# Tuning a minibinder against NADH-quinone oxidoreductase subunit C

The target is NADH-quinone oxidoreductase subunit C from Bartonella henselae.

Target sequence: MSESLEELAAYLKSKLGDKLEETVLAFGELTIVSRLDAITDVLIFVRDDSRCQFINITDISGVDYPCRDKRFDVSYQLLSPRHNLRLRVKVRTDENIPVASACSIYPGAEWYERETYDMYGILFSGHPDLRRILTDYGFEGHPLRKDFPVTGFVECRYDNEAKRVIYEPVVLRQEMRNFDFLSPWEGAQYILPCDEKTKDKR

Starting binder: SRRRRLVERFLSLARYIYRLYRKGEADDDEEILEAVERFAEENGMDIEEVKSSSNSELMEIRLEAREYLLRHFGKTRQGLAQAVFLRRIFRRFR

In silico complex, binder last:
Amino acid sequence: MSESLEELAAYLKSKLGDKLEETVLAFGELTIVSRLDAITDVLIFVRDDSRCQFINITDISGVDYPCRDKRFDVSYQLLSPRHNLRLRVKVRTDENIPVASACSIYPGAEWYERETYDMYGILFSGHPDLRRILTDYGFEGHPLRKDFPVTGFVECRYDNEAKRVIYEPVVLRQEMRNFDFLSPWEGAQYILPCDEKTKDKR
Amino acid sequence: SRRRRLVERFLSLARYIYRLYRKGEADDDEEILEAVERFAEENGMDIEEVKSSSNSELMEIRLEAREYLLRHFGKTRQGLAQAVFLRRIFRRFR
Repeated sequence: MSESLEELAAYLKSKLGDKLEETVLAFGELTIVSRLDAITDVLIFVRDDSRCQFINITDISGVDYPCRDKRFDVSYQLLSPRHNLRLRVKVRTDENIPVASACSIYPGAEWYERETYDMYGILFSGHPDLRRILTDYGFEGHPLRKDFPVTGFVECRYDNEAKRVIYEPVVLRQEMRNFDFLSPWEGAQYILPCDEKTKDKR
Repeated sequence: SRRRRLVERFLSLARYIYRLYRKGEADDDEEILEAVERFAEENGMDIEEVKSSSNSELMEIRLEAREYLLRHFGKTRQGLAQAVFLRRIFRRFR
């Protein structure tokens, strides 16, 4: 299995060349990081190539690295039933830099891209109907970003320490006094990984 | 019932992953999958209840857990995050 993945990694490097920024083989899984401008070509290649045939997409998800130059990863989890192989494809993007939608390549991408947009605010250019899917109409913000508040509704204000606009929780009165989160957590504080200090969060 | 107890275990898994996510310890797929394995070992859970793709009853129970989070807690960051993490976990093994 790992020898087969090593062969696949070498093959993908050979065929995709400089369209790949990185290739990682770890924990029995192969990951390739595509250039943002090459993602469509990379996905089509791994779907169609006879040695690849990653015809099933099982997930598209985001990861937020607030301190990184390109803040977001977008990960595509792919399956080749014929070869009994899995492949992860990643691209790196930022809030204002759309990723080309994979809907024309994998029709199943539609819902996953909407979820990724809804949770992180990652844009997918060419998506047929890119709008929120899990949050209510009119919801503000993107709940899986690291700087999104932990509880309740939020109010926007400028944070002089962070030099940016932040969203603070709105403390709802009587009805929210006994509000239980789904999991019993102990008064967690906001911790913004790239902020200067973790204390004095407001 | 056994079904309800399994739903409760998936909800507990979701809370566990959410707590790690808050600490920056469950962001990418590898971190999440390692955390799932750690949760199962620490709680005496059969990891095949998470990983199996051939058991239709398990697939229904997994969906029930996610839908429970969305229906009852979908207005909160915590509920949304937990539902999304369960989907990522369950889809990763298909």

All structures and binding effects described here are computed predictions, not laboratory measurements.

## p.Arg15Gln + p.Glu34Ala + p.Arg92Tyr

What happens when three charged binder residues become neutral? The predicted effect is negative, and the starting design remains the baseline. Gln15, in helix 1, gains hydrogen bonds to target Gly187 and Tyr190. In helix 5, however, Tyr92 gives up arginine's salt bridge to target Glu29, and binder Glu30 loses its bridge to target Arg88. These losses may outweigh the gains.

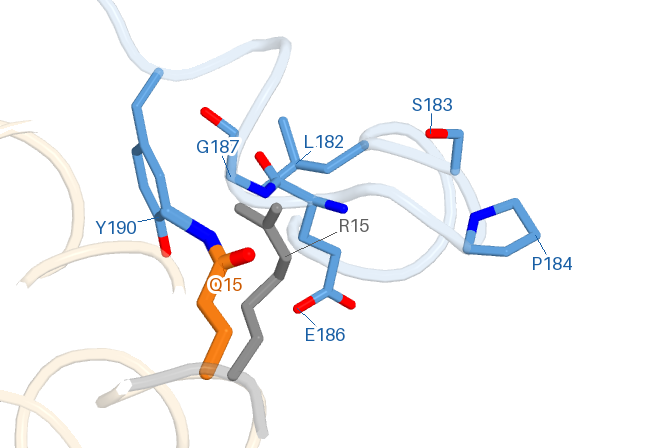
The p.Arg15Gln site, with the old side chain gray, the new one orange, and target residues including Glu186, Gly187 and Tyr190 blue. These views use one predicted model apiece and draw its polar contacts as dashes; the text counts only contacts that most of the models share.

## p.Arg15Gln + p.Arg22Leu + p.Arg92Tyr

What if leucine in helix 1 accompanies the same swaps at 15 and 92? Predicted binding is essentially unchanged, and the baseline stays. Gln15 hydrogen-bonds to target Glu155, and the Leu22 backbone to that of target Glu175. Tyr92 again lacks the salt bridge, which therefore seems dispensable in some settings.

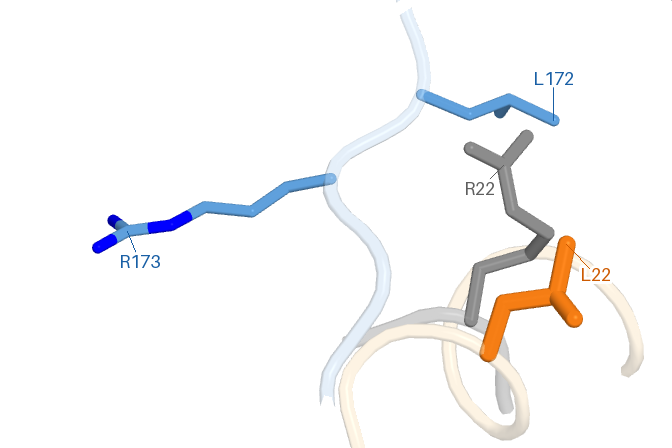
The p.Arg22Leu swap near target Leu172 and Arg173, with the old binder laid onto the new pose.

## p.Arg19Leu + p.Tyr21Gln + p.Arg88Thr

Do smaller side chains suit helices 1 and 5? This variant scores far below the baseline. Tyr21 lay against target Leu144 and Lys146, whereas Gln21 only grazes the lysine. Thr88 meets target Asp59 but loses arginine's hydrogen bond to the target Gly62 backbone. Lost reach may explain the drop, despite Leu19 finding target Phe179.

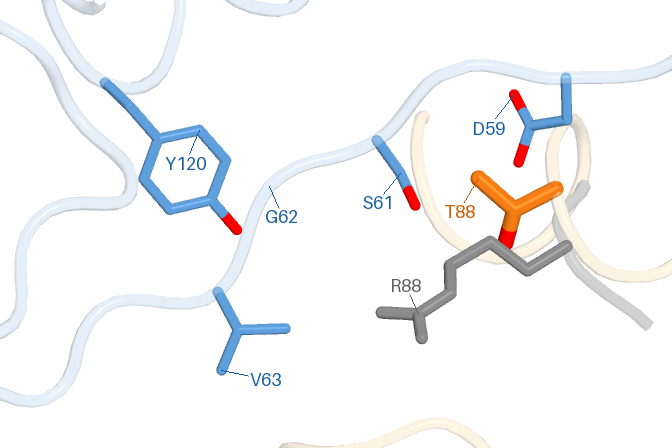
The p.Arg88Thr swap beside target Asp59, Ser61 and Gly62.

## p.Asp28Met + p.Glu30Thr + p.Leu69Phe

How does the binder respond to losing two acids and adding a ring in helix 4? The modelled interface deteriorates sharply, with no reliable placement of the binder. Glu30, in helix 2, had paired with target Arg88, a salt bridge threonine cannot make. Binder Asp28 and Leu69 had little or no target contact, but either swap could share the blame.

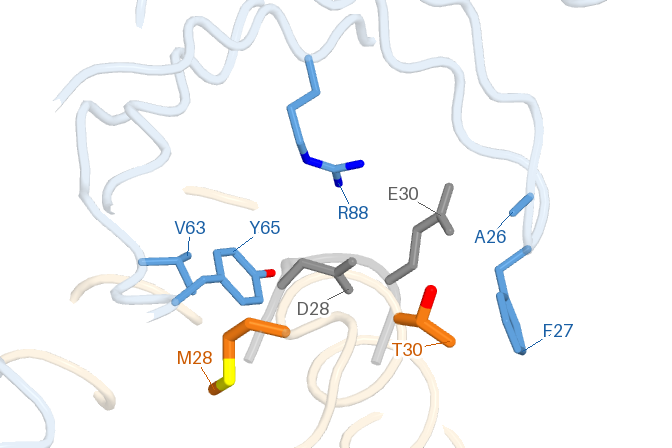
The p.Glu30Thr and p.Asp28Met sites with target Phe27, Val63, Tyr65 and Arg88.

## p.Arg15Thr + p.Gln82Val + p.Phe85Ile

What do three beta-branched residues bring? Predicted binding is greatly reduced. Thr15 and Val82 settle against target Phe181, and Ile85 against target Leu144, but the pose shifts and binder Arg77 loses its hold on target Pro143. Such side chains tend to be less comfortable in helices, which may contribute.

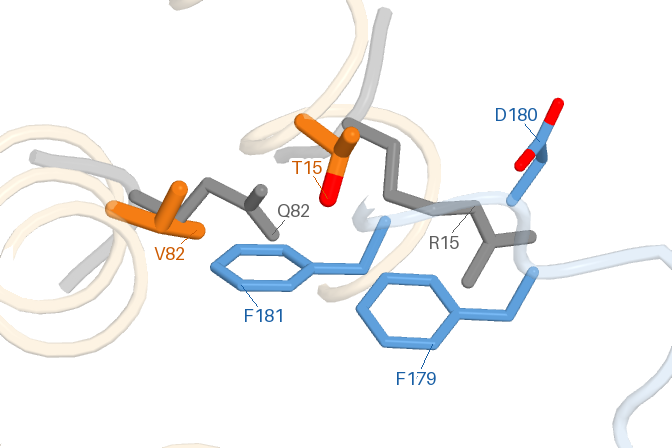
The p.Arg15Thr and p.Gln82Val swaps near target Phe179 and Phe181, with the old binder superposed on the new pose.

## p.Tyr18Phe + p.Arg77Met + p.Arg88Asn

What follows from replacing two helix 5 arginines and removing a helix 1 hydroxyl? The combination is predicted to be strongly deleterious. Arg77 hydrogen-bonded to the target backbone at Pro143, Arg145 and Phe148; Met77 offers only nonpolar packing. Asn88 scarcely reaches the target, while Phe18 rests on target Leu144. The missing arginine hydrogen bonds are a plausible cause.

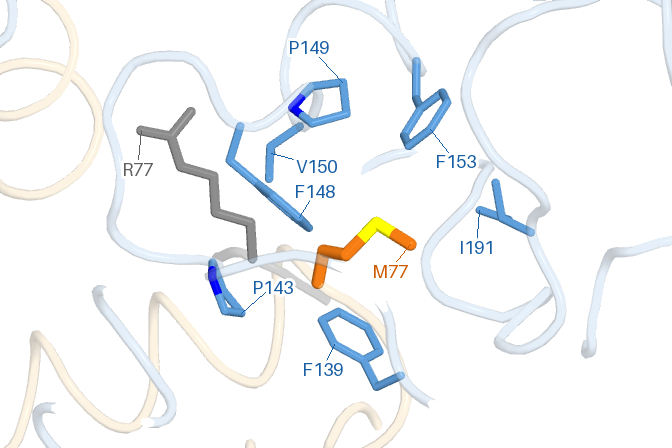
The p.Arg77Met swap among target Phe139, Pro143, Phe148 and Phe153.

## p.Tyr21Trp + p.Leu33Tyr + p.Phe73Tyr

Do larger aromatic residues suit helices 1, 2 and 4? The modelled interface improves, and this variant becomes the baseline. Trp21 keeps the packing on target Leu144 and Lys146, though not the hydrogen bond to the leucine. Tyr33 makes only glancing contacts. Tyr73, where phenylalanine had no lasting contact, meets target Phe179 and hydrogen-bonds to the target Glu175 backbone. No single swap can claim the gain.

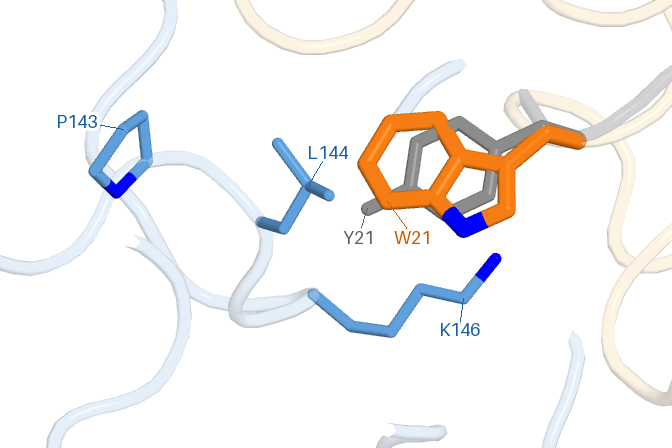
The p.Tyr21Trp swap by target Pro143, Leu144 and Lys146, with the old binder overlaid on the new pose.

## p.Tyr18Phe + p.Ala81Val

What comes of one hydroxyl fewer in helix 1 and a little more bulk in helix 5? The pair is predicted to be roughly neutral and is not kept. Val81 retains alanine's contact with target Leu144 and adds target Pro143, while binder Leu80 loses that proline, perhaps an even trade. Phe18 has no lasting partner.

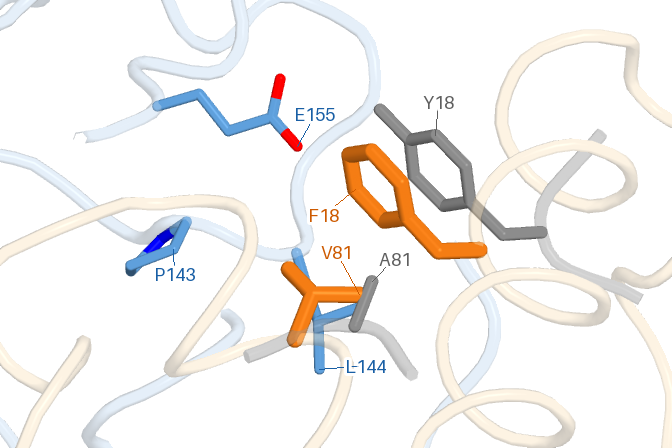
The p.Ala81Val and p.Tyr18Phe swaps with target Pro143, Leu144 and Glu155.

## p.Lys23Tyr + p.Asp28Leu + p.Ala81Phe

And if position 81 takes a ring while two charges go? The predicted effect is strongly negative. The binder adopts a different pose, with Tyr23 on target Asn160 and Leu28 out of steady contact. Phe81 still touches target Leu144, but may be too large for a space that accepts alanine or valine.

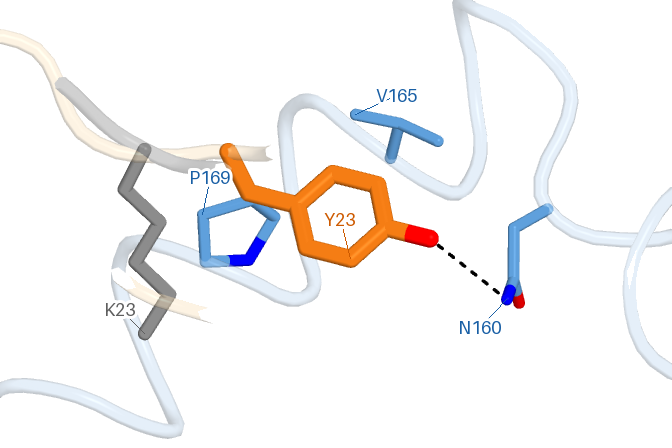
The p.Lys23Tyr swap near target Asn160, Val165 and Pro169, with the old binder laid onto the new pose.

## p.Glu31Leu + p.Leu80Thr + p.Arg92His

Can helix 2 turn less polar while helix 5 takes threonine and histidine? The variant scores far below the baseline, and no dependable pose emerges. Leu80 had nestled among target Met119, Leu134, Thr135 and Pro143, a largely nonpolar patch that threonine probably fills poorly. The other swaps remove salt-bridge partners of target Lys201 and Glu29.

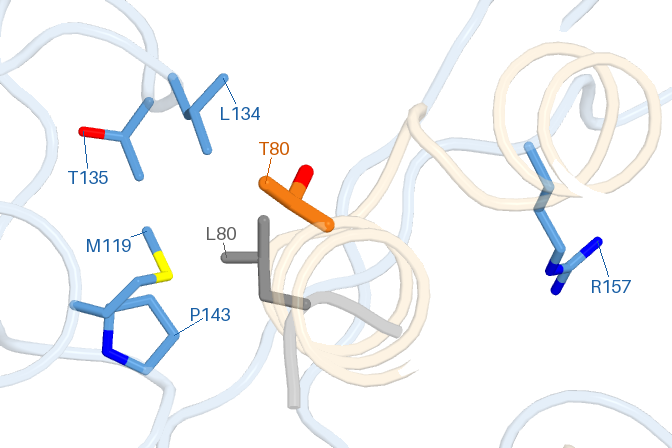
The p.Leu80Thr site with target Met119, Leu134, Thr135 and Pro143.

## p.Tyr18Phe + p.Asp27His + p.Tyr73Phe

What if two tyrosines lose their hydroxyls and a loop acid becomes histidine? Predicted binding is much reduced. His27 trades a salt bridge with target Lys146 for contacts with target Asp64 and Tyr65. Phe73 stays on target Phe179 but loses the hydrogen bond to target Glu175. Since Phe18 was tolerated alongside Val81, these polar losses look the likelier causes.

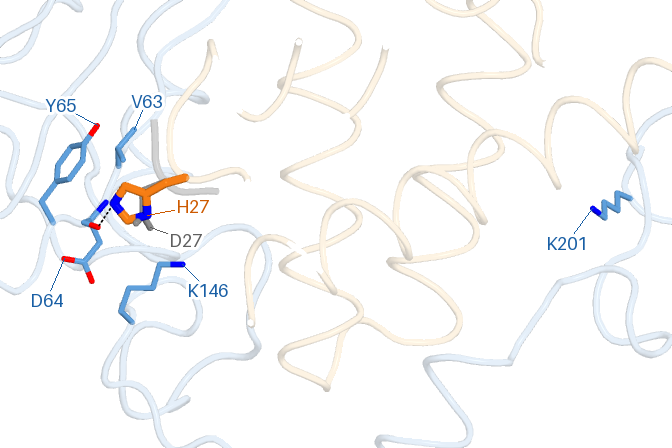
The p.Asp27His swap beside target Asp64, Tyr65 and Lys146.

## p.Tyr18Gln + p.Glu30Tyr

How does removing a tyrosine from helix 1 and adding one to helix 2 fare? The modelled interface deteriorates. Tyr30 spreads over target Val24, Ala26, Phe27 and Thr31 and adds hydrogen bonds, but forfeits the salt bridge to target Arg88. Gln18 holds no steady contact. Binder Leu80 and Arg87 also lose packing, so the local gain may carry a wider cost.

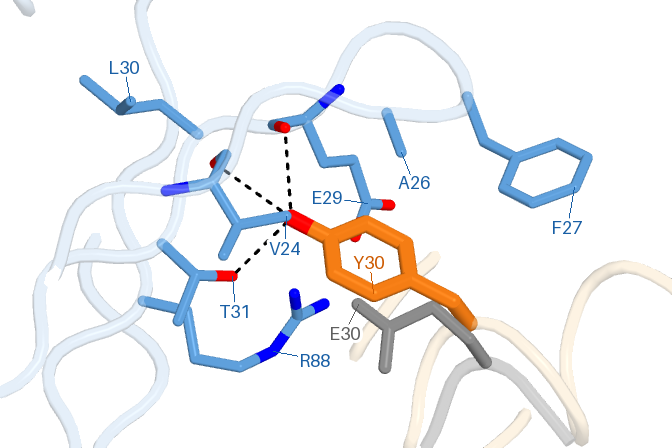
The p.Glu30Tyr swap among target Val24, Phe27, Thr31 and Arg88.

## p.Trp21Tyr + p.Lys75Arg + p.Arg94Lys

What if tyrosine returns to 21 and two basic loop residues trade identities? The predicted effect is probably negative, so the baseline stands. Tyr21 regains its hydrogen bond to target Leu144, and Arg75 keeps the salt bridge to target Asp136 while adding packing. Lys94 lies near target Arg86, where like charges may repel.

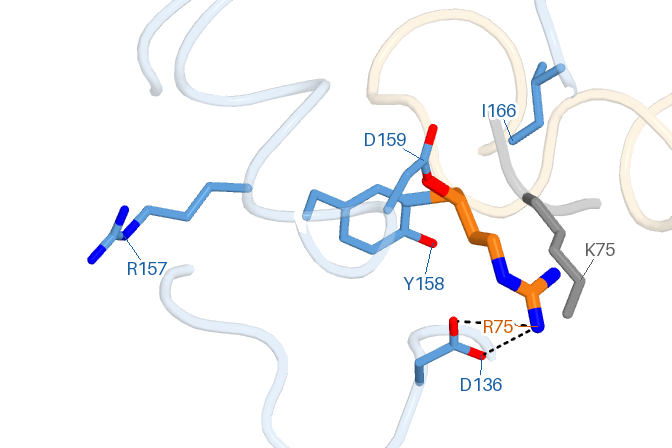
The p.Lys75Arg swap with target Asp136, Tyr158, Asp159 and Ile166.

## p.Trp21Tyr + p.Lys75Asn

What if that tyrosine comes with asparagine at 75 instead? This variant scores slightly above the baseline and replaces it. Tyr21 again hydrogen-bonds to the target Leu144 backbone, and Asn75 exchanges the bridge to target Asp136 for a hydrogen bond to target Glu155. In the shifted pose, binder Tyr33 engages target Phe27 and Glu29, which may help.

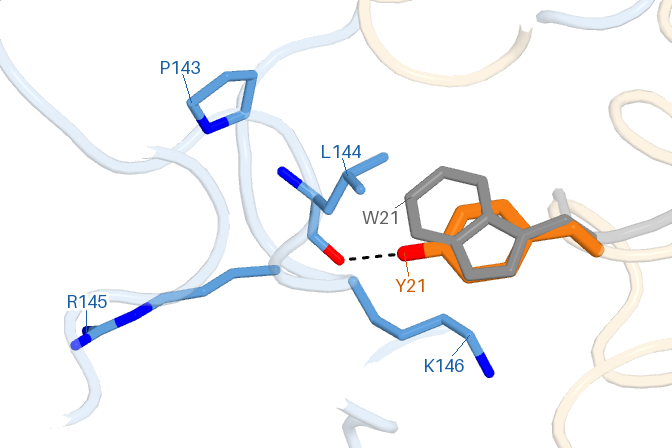
The p.Trp21Tyr swap beside target Leu144, Arg145 and Lys146.

## p.Asp27Leu + p.Asn75Lys + p.Gln78Ile

How does lysine at 75 do alongside two hydrophobic swaps? Predicted binding is about unchanged, and none is carried forward. Leu27 loses the salt bridge to target Lys146, Lys75 restores one to target Asp136, and Ile78 in helix 5 lies against target Gln174, Glu175 and Met176. Gains and losses appear to cancel.

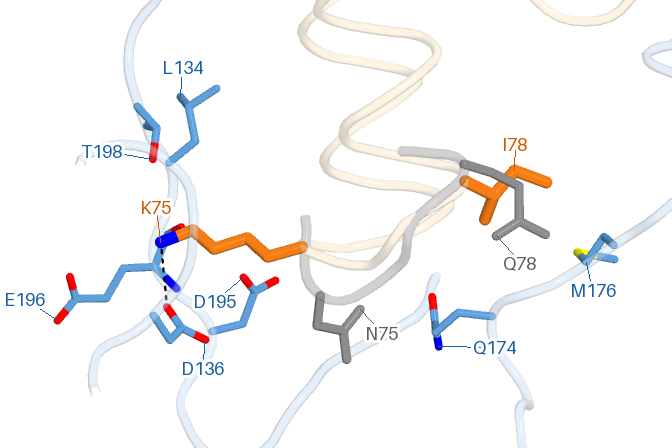
The p.Asn75Lys and p.Gln78Ile swaps with target Asp136, Gln174, Met176 and Glu196.

## p.Arg19Val + p.Tyr21Trp + p.Leu69Ile

What about tryptophan at 21 with branched residues in helices 1 and 4? The trio is predicted to be beneficial and becomes the baseline. Trp21 covers target Leu144 and Lys146, where the preceding tyrosine packed only against the lysine. The broader ring may help, although an earlier variant with tyrosine edged ahead. Binder positions 19 and 69 lack steady contacts before and after, leaving their roles unexplained.

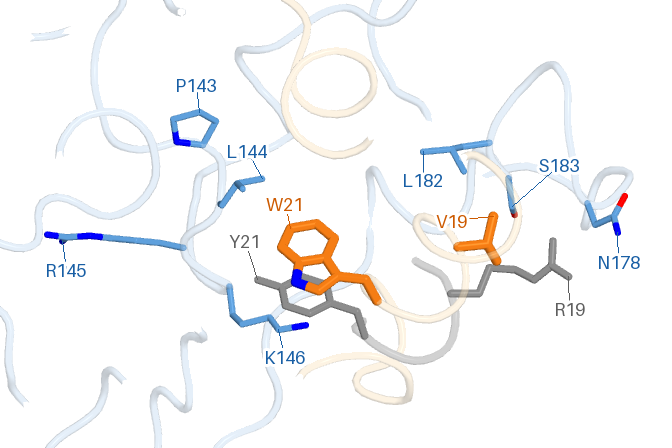
The p.Tyr21Trp and p.Arg19Val swaps with target Leu144, Lys146, Asn178 and Leu182.

## p.Asn75Lys + p.Arg94Gln

What results from moving a positive charge from the binder's last residue to position 75? Predicted binding is probably reduced. Lys75 adds a salt bridge to target Asp136, which asparagine merely leaned on, and Gln94 loses a faint contact with target Arg86. Binder Tyr33 slips off target Phe27 and Glu29, possibly outweighing the new bridge.

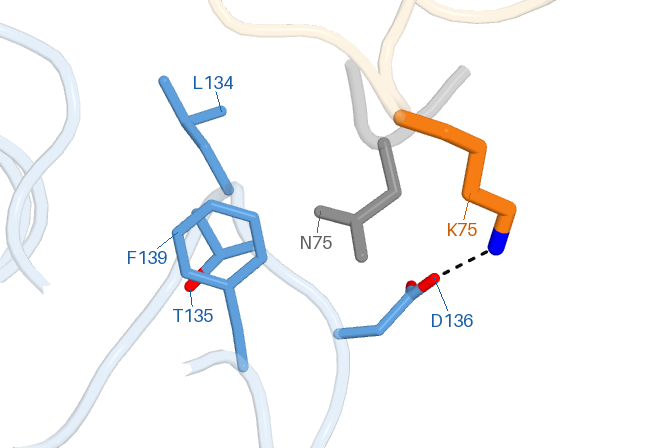
The p.Asn75Lys swap near target Leu134, Thr135 and Asp136.

## p.Gly24Trp + p.Tyr33Leu + p.Thr76Val

Can two loops take hydrophobic residues while leucine returns to 33? The modelled interface deteriorates greatly. Trp24 gains packing on target Pro66 and Lys146, and Val76 on target Phe139 and Val154. Leu33, however, cannot make tyrosine's hydrogen bonds to target Glu29 and Arg88. Replacing glycine may also strain its loop.

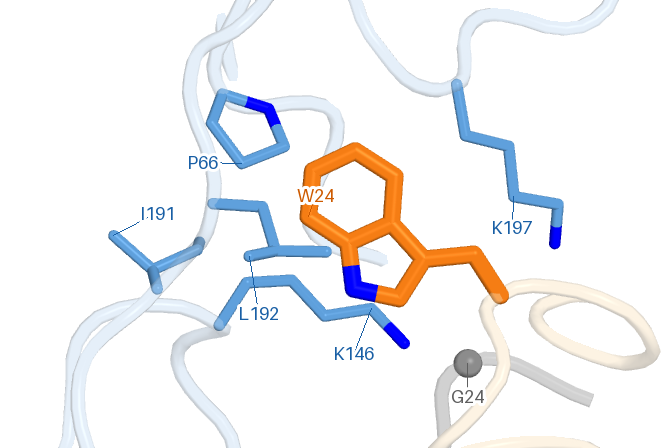
The p.Gly24Trp swap among target Pro66, Lys146, Ile191 and Lys197.

## p.Tyr16Thr + p.Gly24Phe + p.Asp28His

What if helix 1 sheds a ring and the following loop gains two? This variant scores far below the baseline and has no trustworthy pose. Tyr16 had no steady partner, Gly24 brushed target Lys146, and Asp28 skimmed target Val63 and Tyr65. Such slight contacts do not explain the drop; a change in the binder's own shape might.

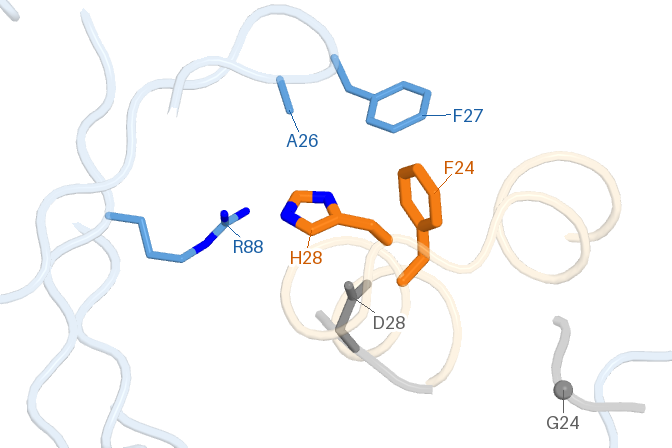
The p.Asp28His and p.Gly24Phe sites with target Ala26, Phe27 and Arg88, with the old binder overlaid on the new pose.

## The resulting design

The best design carries p.Arg19Val + p.Tyr21Trp + p.Leu33Tyr + p.Leu69Ile + p.Phe73Tyr + p.Lys75Asn. It scores far above the start, and its interface is predicted with confidence.

Final binder: SRRRRLVERFLSLARYIYVLWRKGEADDDEEIYEAVERFAEENGMDIEEVKSSSNSELMEIRLEAREYILRHYGNTRQGLAQAVFLRRIFRRFR

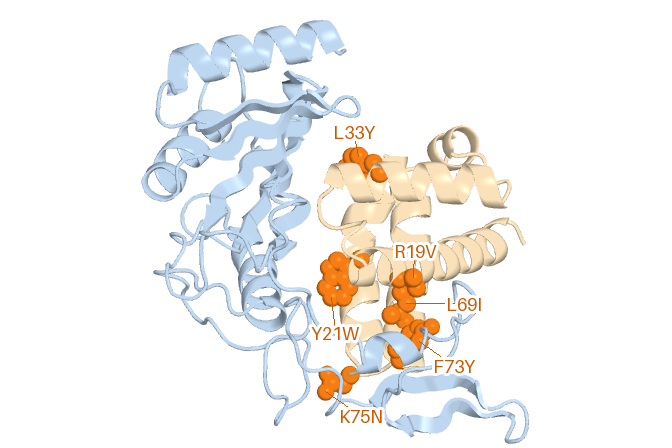
The whole final complex, with the target pale blue, the binder pale orange, and side chains that differ from the start as orange spheres.

## What does this target want from a binder?

The predictions favor a helix 5 with a nonpolar center flanked by arginines. Binder Leu80 and Val84 cover target Met119, Leu134, Pro143 and Leu144, and position 81 appears to suit a small residue. Binder Arg77 hydrogen-bonds to the target backbone at Pro143 and Arg145, binder Arg87 pairs with target Asp59 and Glu115, and binder Arg88 reaches target Ser61.

Elsewhere they favor an aromatic residue at binder position 21 against target Leu144 and Lys146, and tyrosine at 33 beside target Phe27 and Glu29. Binder Asp27 and Asp29 pair with target Lys146 and Arg88, respectively, though one variant sheds the first bridge without net cost. Neutral asparagine suffices at 75.

The predictions argue against bulky residues at binder position 24, replacing binder Asp28 or Glu30, and shortening binder Arg77, Leu80 or Arg88, although each warning rests on combined swaps. Added contacts often accompany poorer predicted binding, so judge a swap by what the whole interface keeps.